Researcher: The surface in question is a helix face, a short stretch of strand and the nearby loops of YaaA, an S4 domain-containing protein from Eubacteriales. The binder is a nanobody, numbered sequentially rather than by an antibody scheme.

The target sequence is: MISFKIEGEYIKLDQLLKAASVADSGGQAKIFINAGMVTVNGEVVKQRGKKIYPGDDIMIDQTHIQVIC

The starting nanobody is: EVQVVESGGGLVQPGGSLRLSCAASGFSTDGVDVNMAWYRQAPGNQHERVAIIVADGIIFYRDSVKGRFTISRDNAKNTGYLQMNSLKSEDTAVYYCATKLVTRGPRKKNYQYWGQGTQVTVSS

In silico complex, binder last:
Amino acid sequence: MISFKIEGEYIKLDQLLKAASVADSGGQAKIFINAGMVTVNGEVVKQRGKKIYPGDDIMIDQTHIQVIC
Amino acid sequence: EVQVVESGGGLVQPGGSLRLSCAASGFSTDGVDVNMAWYRQAPGNQHERVAIIVADGIIFYRDSVKGRFTISRDNAKNTGYLQMNSLKSEDTAVYYCATKLVTRGPRKKNYQYWGQGTQVTVSS
């Protein structure tokens, strides 16, 4: 599990995957999200621009990201 | 019961080749997309993604294996493969297959299954 601290009110899902090094590029993040490989709070999200807030729980493959402030 | 079974690991000299297989069974492919990935873990290291093939056929590799490893799959058999060429000592690890099922339509669920791992040792 990774705890990922954000500075603002939220981070977009594709930006989060890049910043947490789960995706190597925005293009890779987009493909993973569009393929339905990412869940937010247990539900598949296909919107790369989904706003992720502190307390949200993101899962992709073996990587579990909990966003914190 | 979903099962994921890796095979094809072993001991090989530097510069050698191995082909890993990942047999996935125990699920219906009706209404789901199937994605397959290979991870590896060396002693004292975190798991790292080596390669992934997405259900629509798009492939990504870790930079350190690009040009040496090839991921593929046989959709009819739900079997994935990792061809590993030009092996180096730093490729020594337990290799894990991950199978991710993504439901189509409104259910918005995915499910992830792991095999037990297969050891790859590159040593002279």
């Amino acid at each position: 599990m990774i705890s990922f601290k954000i500075e603002g009110e939220y981070i977009k899902l594709d930006q989060l995957l890049k910043a947490a090094s789960v995706a190597d590029s925005g293009g890779q993040a987009k493909i993973f999200i569009n393929a339905g490989m990412v869940t937010v709070n247990g539900e598949v999200v296909k919107q790369r621009g989904k706003k992720i807030y502190p307390g949200d729980d993101i899962m992709i493959d073996q990587t579990h990201i909990q966003v914190i402030c | 019961e979903v099962q994921v079974v890796e095979s094809g690991g072993g001991l090989v000299q530097p510069g050698g080749s191995l082909r890993l297989s990942c047999a996935a069974s125990g699920f219906s492919t009706d209404g789901v997309d199937v994605n397959m990935a290979w991870y590896r873990q060396a002693p004292g290291n975190q798991h790292e993604r080596v390669a992934i093939i997405v259900a629509d056929g798009i492939i990504f590799y870790r930079d350190s294996v690009k040009g040496r490893f090839t991921i593929s799959r046989d959709n009819a058999k739900n079997t994935g493969y990792l061809q590993m060429n030009s092996l180096k000592s730093e490729d020594t690890a337990v290799y894990y297959c991950a199978t991710k099922l993504v439901t189509r339509g409104p259910r918005k669920k995915n499910y992830q299954y792991w095999g037990q791992g297969t050891q790859v040792t590159v040593s002279s």

How are its mutants judged?

Modeller: Every verdict on binding, like every structure, is computed rather than measured. Each mutant is compared with the template, the best design so far, and swaps are always in the binder.

Researcher: What does Q112→Y do in CDR3?

Modeller: Q112 has no reliable contacts, because the starting design cannot be placed on the target with confidence. The mutant scores below the template. Its placement is also uncertain, so contacts offer no explanation.

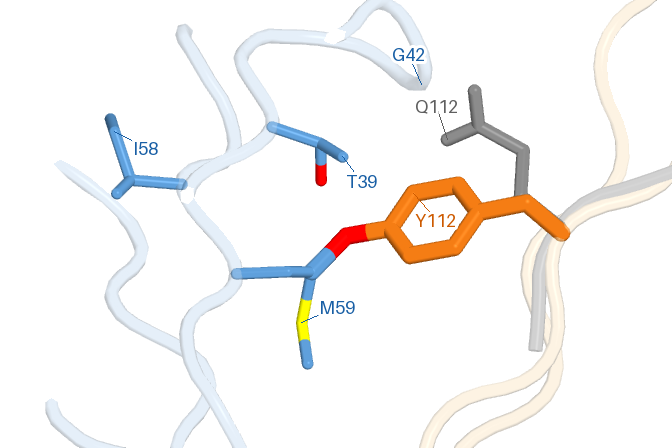
Q112→Y, with the old binder laid onto the new pose, the old side chain gray, the new one orange and target T39, G42, I58 and M59 blue. The close-ups each come from a single predicted structure, whose polar contacts are dashed; some don't hold up in repeat predictions, and the text doesn't count them.

Researcher: And F60→Y, in CDR2?

Modeller: F60's partners are likewise unknown here. The swap is disfavored by the calculation, and without a trustworthy pose I cannot say why the added hydroxyl hurts.

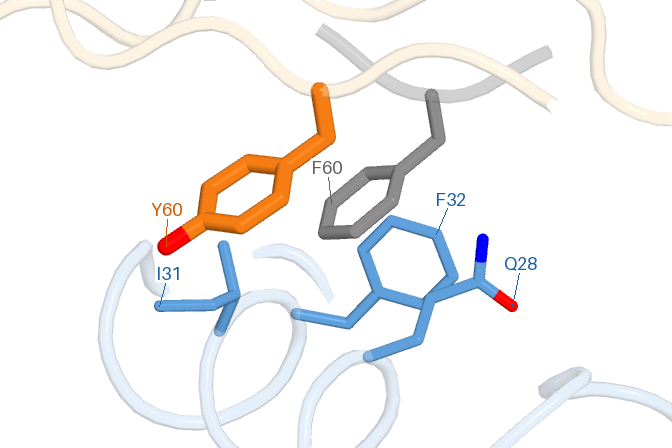
F60→Y beside target Q28, I31 and F32.

Researcher: What about K108→P, in CDR3?

Modeller: K108 has no dependable contacts either. This mutant scores far above the start and becomes the template. The binder now has a defined pose, with P108 against target V44 and K46. Proline may stiffen the loop in a useful shape, and removing lysine may avoid repulsion from target K46.

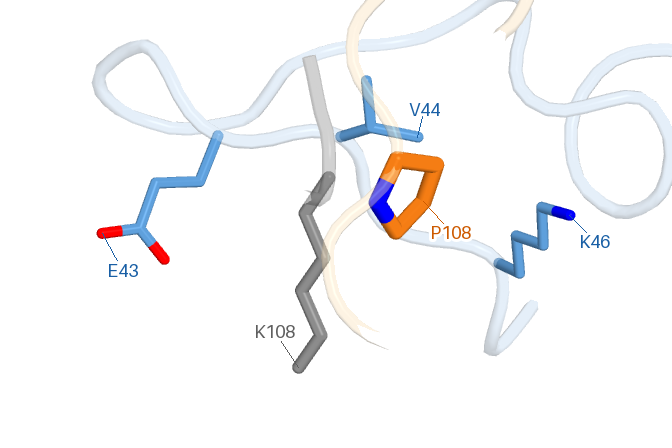
K108→P beside target E43, V44 and K46.

Researcher: How does F60→P fare?

Modeller: In this template, F60 lies across Q28, I31 and F32 of the target helix. Proline is predicted to be deleterious. It keeps only Q28, and neighbouring contacts shift: binder I59 picks up target I31 and F32, while binder N35 and V54 leave target M37. The small ring probably cannot cover the helix as phenylalanine does.

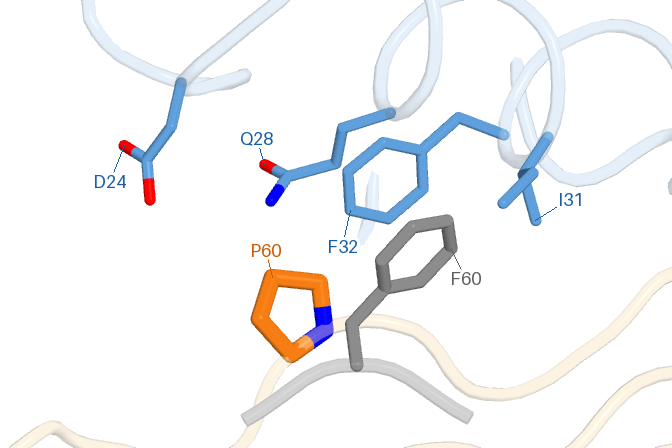
F60→P with target D24, Q28, I31 and F32.

Researcher: And V54→S, also in CDR2?

Modeller: V54 touches target I31 and M37. Serine is strongly disfavored by the calculation, and the pose becomes uncertain. A small polar group is probably a poor partner for those hydrophobic side chains.

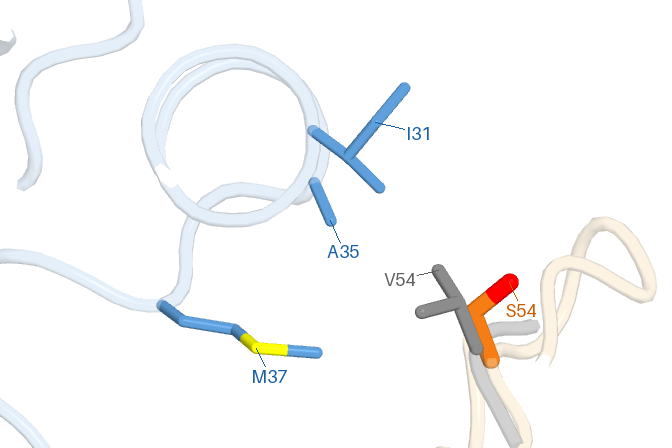
V54→S laid onto the earlier design's pose, with target I31, A35 and M37.

Researcher: What happens with N110→P, in CDR3?

Modeller: N110 hydrogen-bonds to the backbone of target G36 and rests against target V44. The mutant scores far below the template, with no reliable placement. Proline removes the side-chain amide and restricts the backbone, perhaps forcing an unsuitable loop shape.

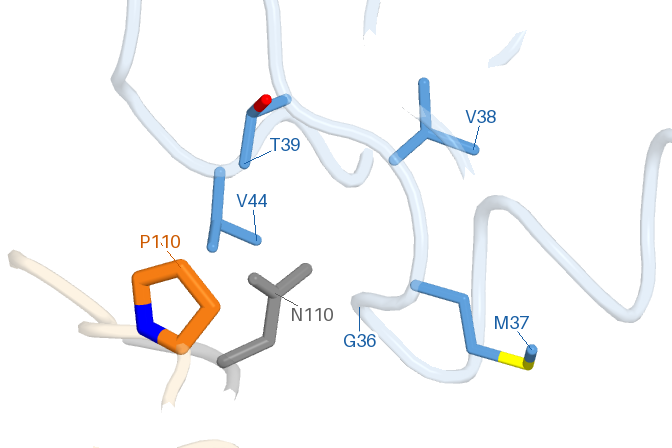
N110→P with target G36, M37, V38, T39 and V44.

Researcher: What about K100→Y, in the same loop?

Modeller: K100 forms a salt bridge with target D61, touches target M37 and hydrogen-bonds to that residue's backbone. The swap is predicted to be neutral, so lysine stays. Tyrosine contacts both residues and hydrogen-bonds to D61, though binder V54 loses M37. The new contacts may roughly repay the lost charge pair.

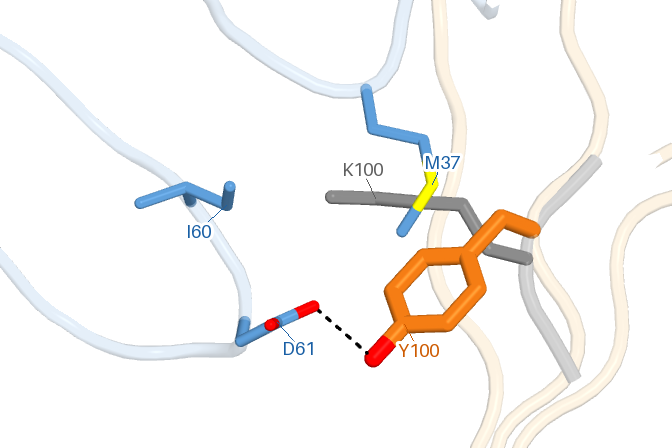
K100→Y beside target M37, I60 and D61.

Researcher: And N35→H, in CDR1?

Modeller: Binder N35 sits against target M37. Histidine is favored by the calculation and joins P108 in the template. It keeps that contact and adds a hydrogen bond to the backbone of target A35. The likely benefit is a ring that can both pack and reach a polar partner.

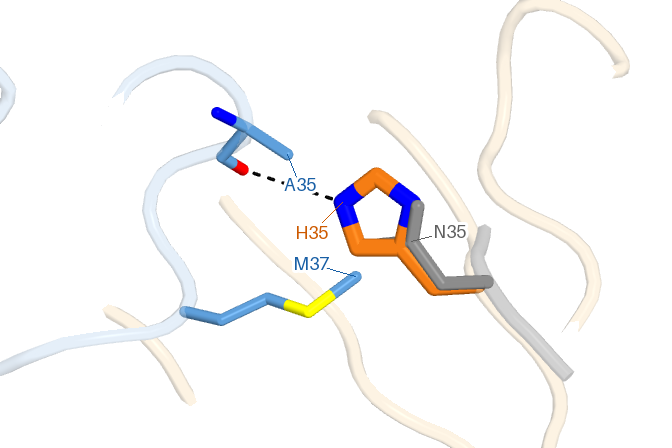
N35→H beside target A35 and M37.

Researcher: What does F60→W do?

Modeller: F60 still covers target Q28, I31 and F32. Tryptophan scores below the template. It keeps Q28 and I31 but loses F32, and binder I52 leaves target M37, despite some new contacts nearby. The larger ring seems to fit the helix less well.

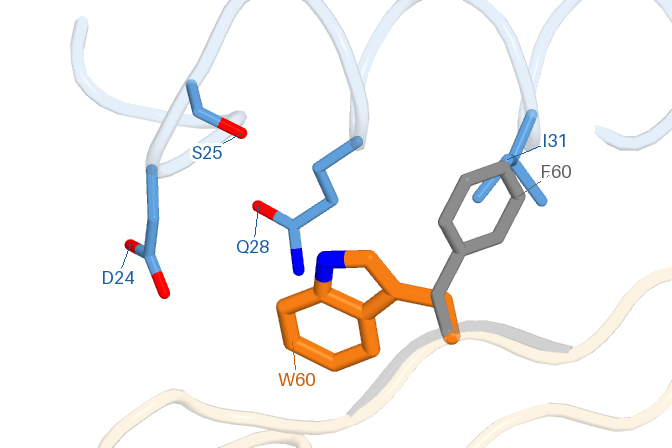
F60→W, the old binder laid onto the new pose, with target D24, S25, Q28 and I31.

Researcher: How about Q112→V?

Modeller: Q112 now leans on target D61. Valine is predicted to be beneficial and is carried forward. It only grazes D61, but binder K100 and W114 gain contact there, and binder H47 hydrogen-bonds to target Q62, although binder R49 loses its salt bridge to D61. A shorter side chain may let its neighbours settle onto this target loop.

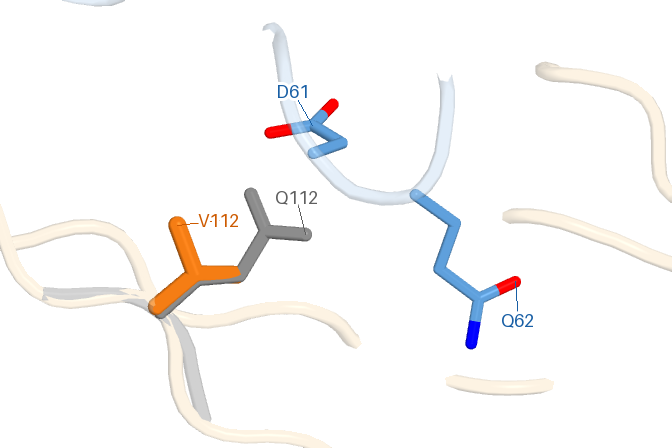
Q112→V beside target D61 and Q62.

Researcher: And F60→Y on this template?

Modeller: F60 again spans target Q28, I31 and F32. The swap is predicted to be strongly deleterious. Tyrosine retains only Q28, and the bond from binder H47 to target Q62 is among the other losses. Its hydroxyl may be hard to accommodate against the hydrophobic patch.

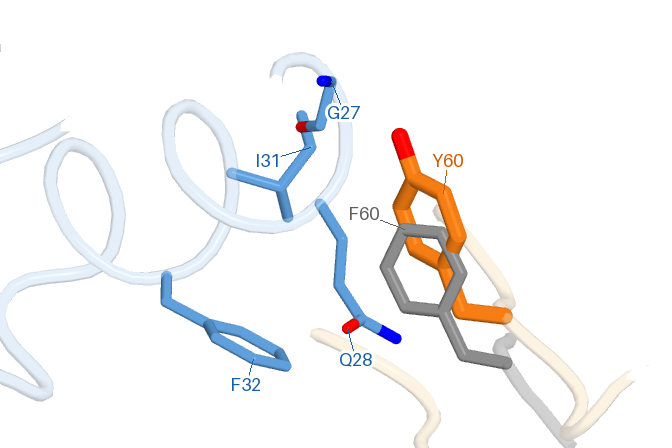
F60→Y with target G27, Q28, I31 and F32.

Researcher: What about N110→L?

Modeller: N110 has its backbone bond to target G36 and its contact with target V44. Leucine scores about level with the template, which stays unchanged. It rests on target M37 instead, and binder R49 regains its salt bridge to target D61 while other contacts lapse. The hydrogen bond appears replaceable by packing from a residue of similar size.

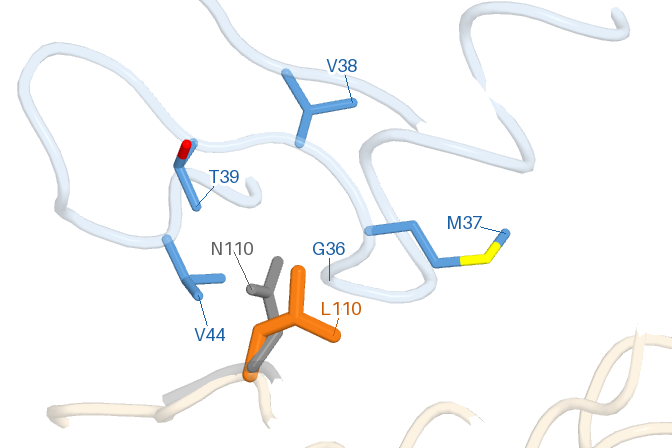
N110→L with target G36, M37, V38, T39 and V44.

Researcher: How does I52→F fare, in CDR2?

Modeller: I52 nestles against target F32 and M37. Phenylalanine is heavily disfavored by the calculation. It touches both, but binder V54 loses M37 and binder F60 loses F32, which suggests that the extra bulk displaces its neighbours.

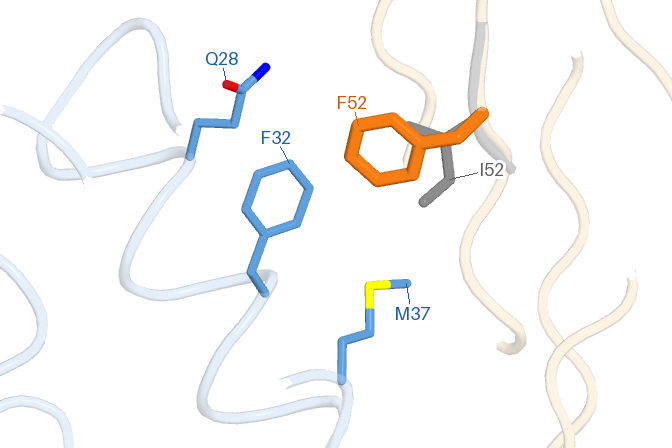
I52→F beside target Q28, F32 and M37.

Researcher: And V102→Q, in CDR3?

Modeller: V102 lies on target G36. The mutant scores far below the template and has no dependable pose. Packing against glycine means approaching the backbone closely, which plausibly suits compact valine better than long, polar glutamine.

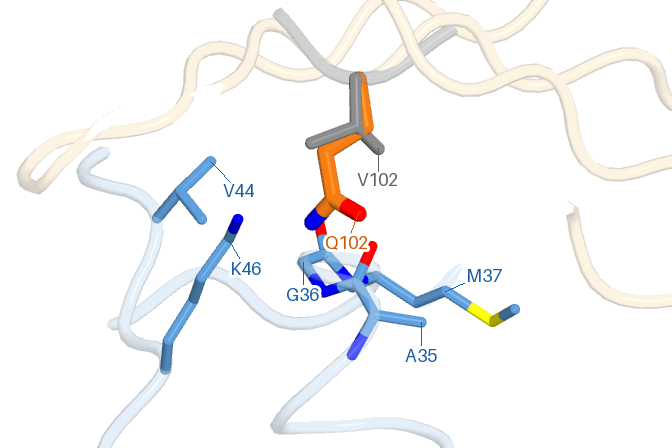
V102→Q laid onto the earlier design's pose, with target A35, G36, M37, V44 and K46.

Researcher: What does N110→Q do?

Modeller: The asparagine links target G36 and V44, as before. Lengthening it is predicted to be deleterious. Glutamine keeps both interactions and adds target T39, so its own contacts do not explain the result. The extra length may shift the binder, since its V54 leaves target M37 and its R49 trades target V22 for D61.

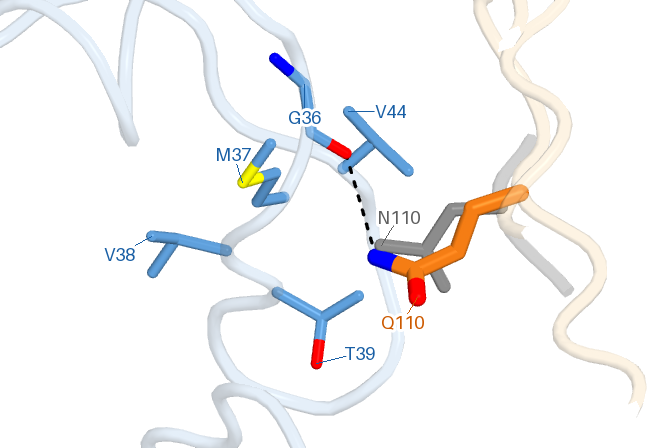
N110→Q with target G36, M37, V38, T39 and V44.

Researcher: And V112→P?

Modeller: V112 just brushes target D61. The proline mutant scores below the template. P112 has no consistent partner, binder W114 loses D61, and binder V54 loses target M37. Proline may distort the end of CDR3 that positions W114.

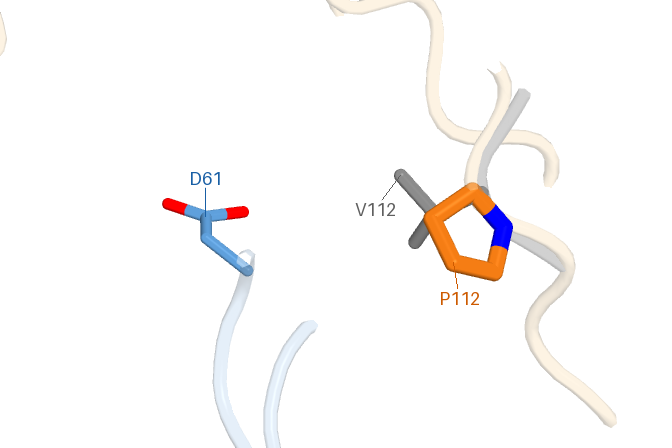
V112→P beside target D61.

Researcher: What about V54→Y?

Modeller: In this template V54 touches target M37. Tyrosine is predicted to be highly deleterious, and the binder can no longer be placed reliably. Taken with serine, that suggests a site suited to a modest hydrophobic side chain.

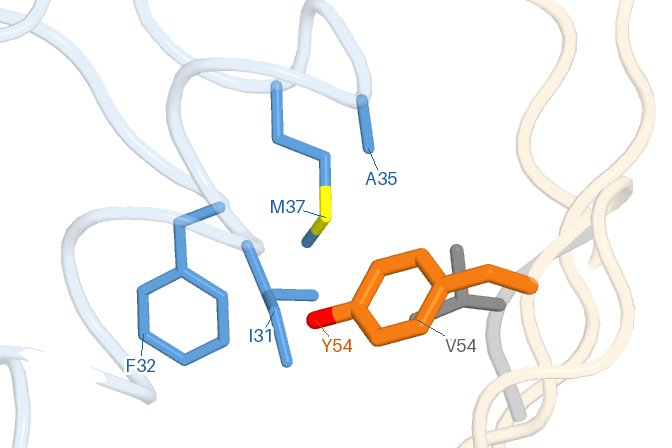
V54→Y with target I31, F32, A35 and M37.

Researcher: How does N110→K fare?

Modeller: N110 still bonds to the target's G36 backbone and touches its V44. Lysine is disfavored by the calculation. It moves both its packing and its backbone bond to target M37, while binder R49 gains a bond to target Q28 and binder W114 loses target D61. Like glutamine, it may be too long.

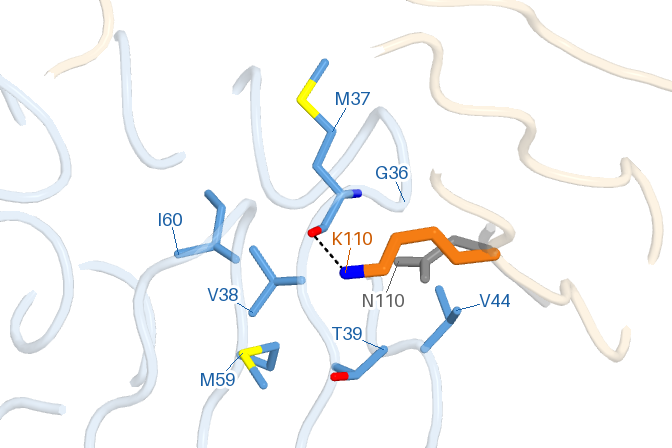
N110→K with target G36, M37, V38, T39, V44, M59 and I60.

Researcher: Which design ranks highest overall?

Modeller: N35→H/K108→P/Q112→V, which scores far above the start and has a moderately confident predicted interface.

Its sequence is: EVQVVESGGGLVQPGGSLRLSCAASGFSTDGVDVHMAWYRQAPGNQHERVAIIVADGIIFYRDSVKGRFTISRDNAKNTGYLQMNSLKSEDTAVYYCATKLVTRGPRPKNYVYWGQGTQVTVSS

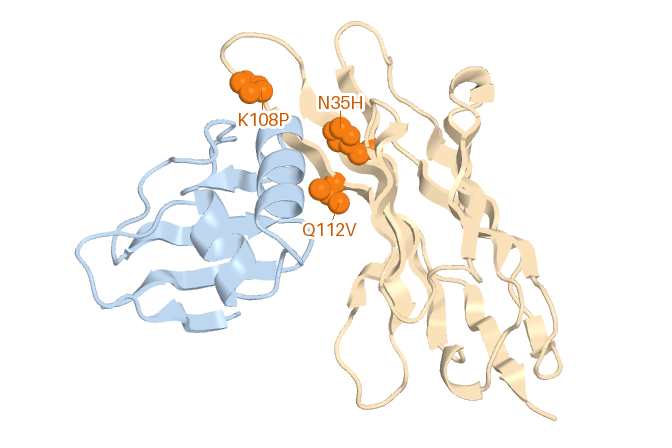
The whole final complex, target pale blue and binder pale orange, with the side chains of N35→H/K108→P/Q112→V as orange spheres.

Researcher: What does this target want from a binder?

Modeller: The predictions favor closely fitted hydrophobic side chains over target I31, F32 and M37. Binder I52, V54 and F60 supply them, and every replacement tried there scores below its template. Beside them, histidine at binder position 35 combines packing on target M37 with a backbone hydrogen bond to target A35.

In CDR3, they favor compact residues: V102 on target G36, a rigid P108 against target V44 and K46, and something the size of asparagine or leucine at 110. Near target D61 and Q62, binder position 100 accepts lysine or tyrosine, both able to bond to the aspartate. Valine at 112 seems to leave room for the binder's framework residues H47 and W114, which cover that loop along with its Y39.

What the predictions argue against is extra bulk at binder positions 52, 54 and 60, polar groups at 54, 60 and 102, long side chains at 110, and proline at 60, 110 or 112.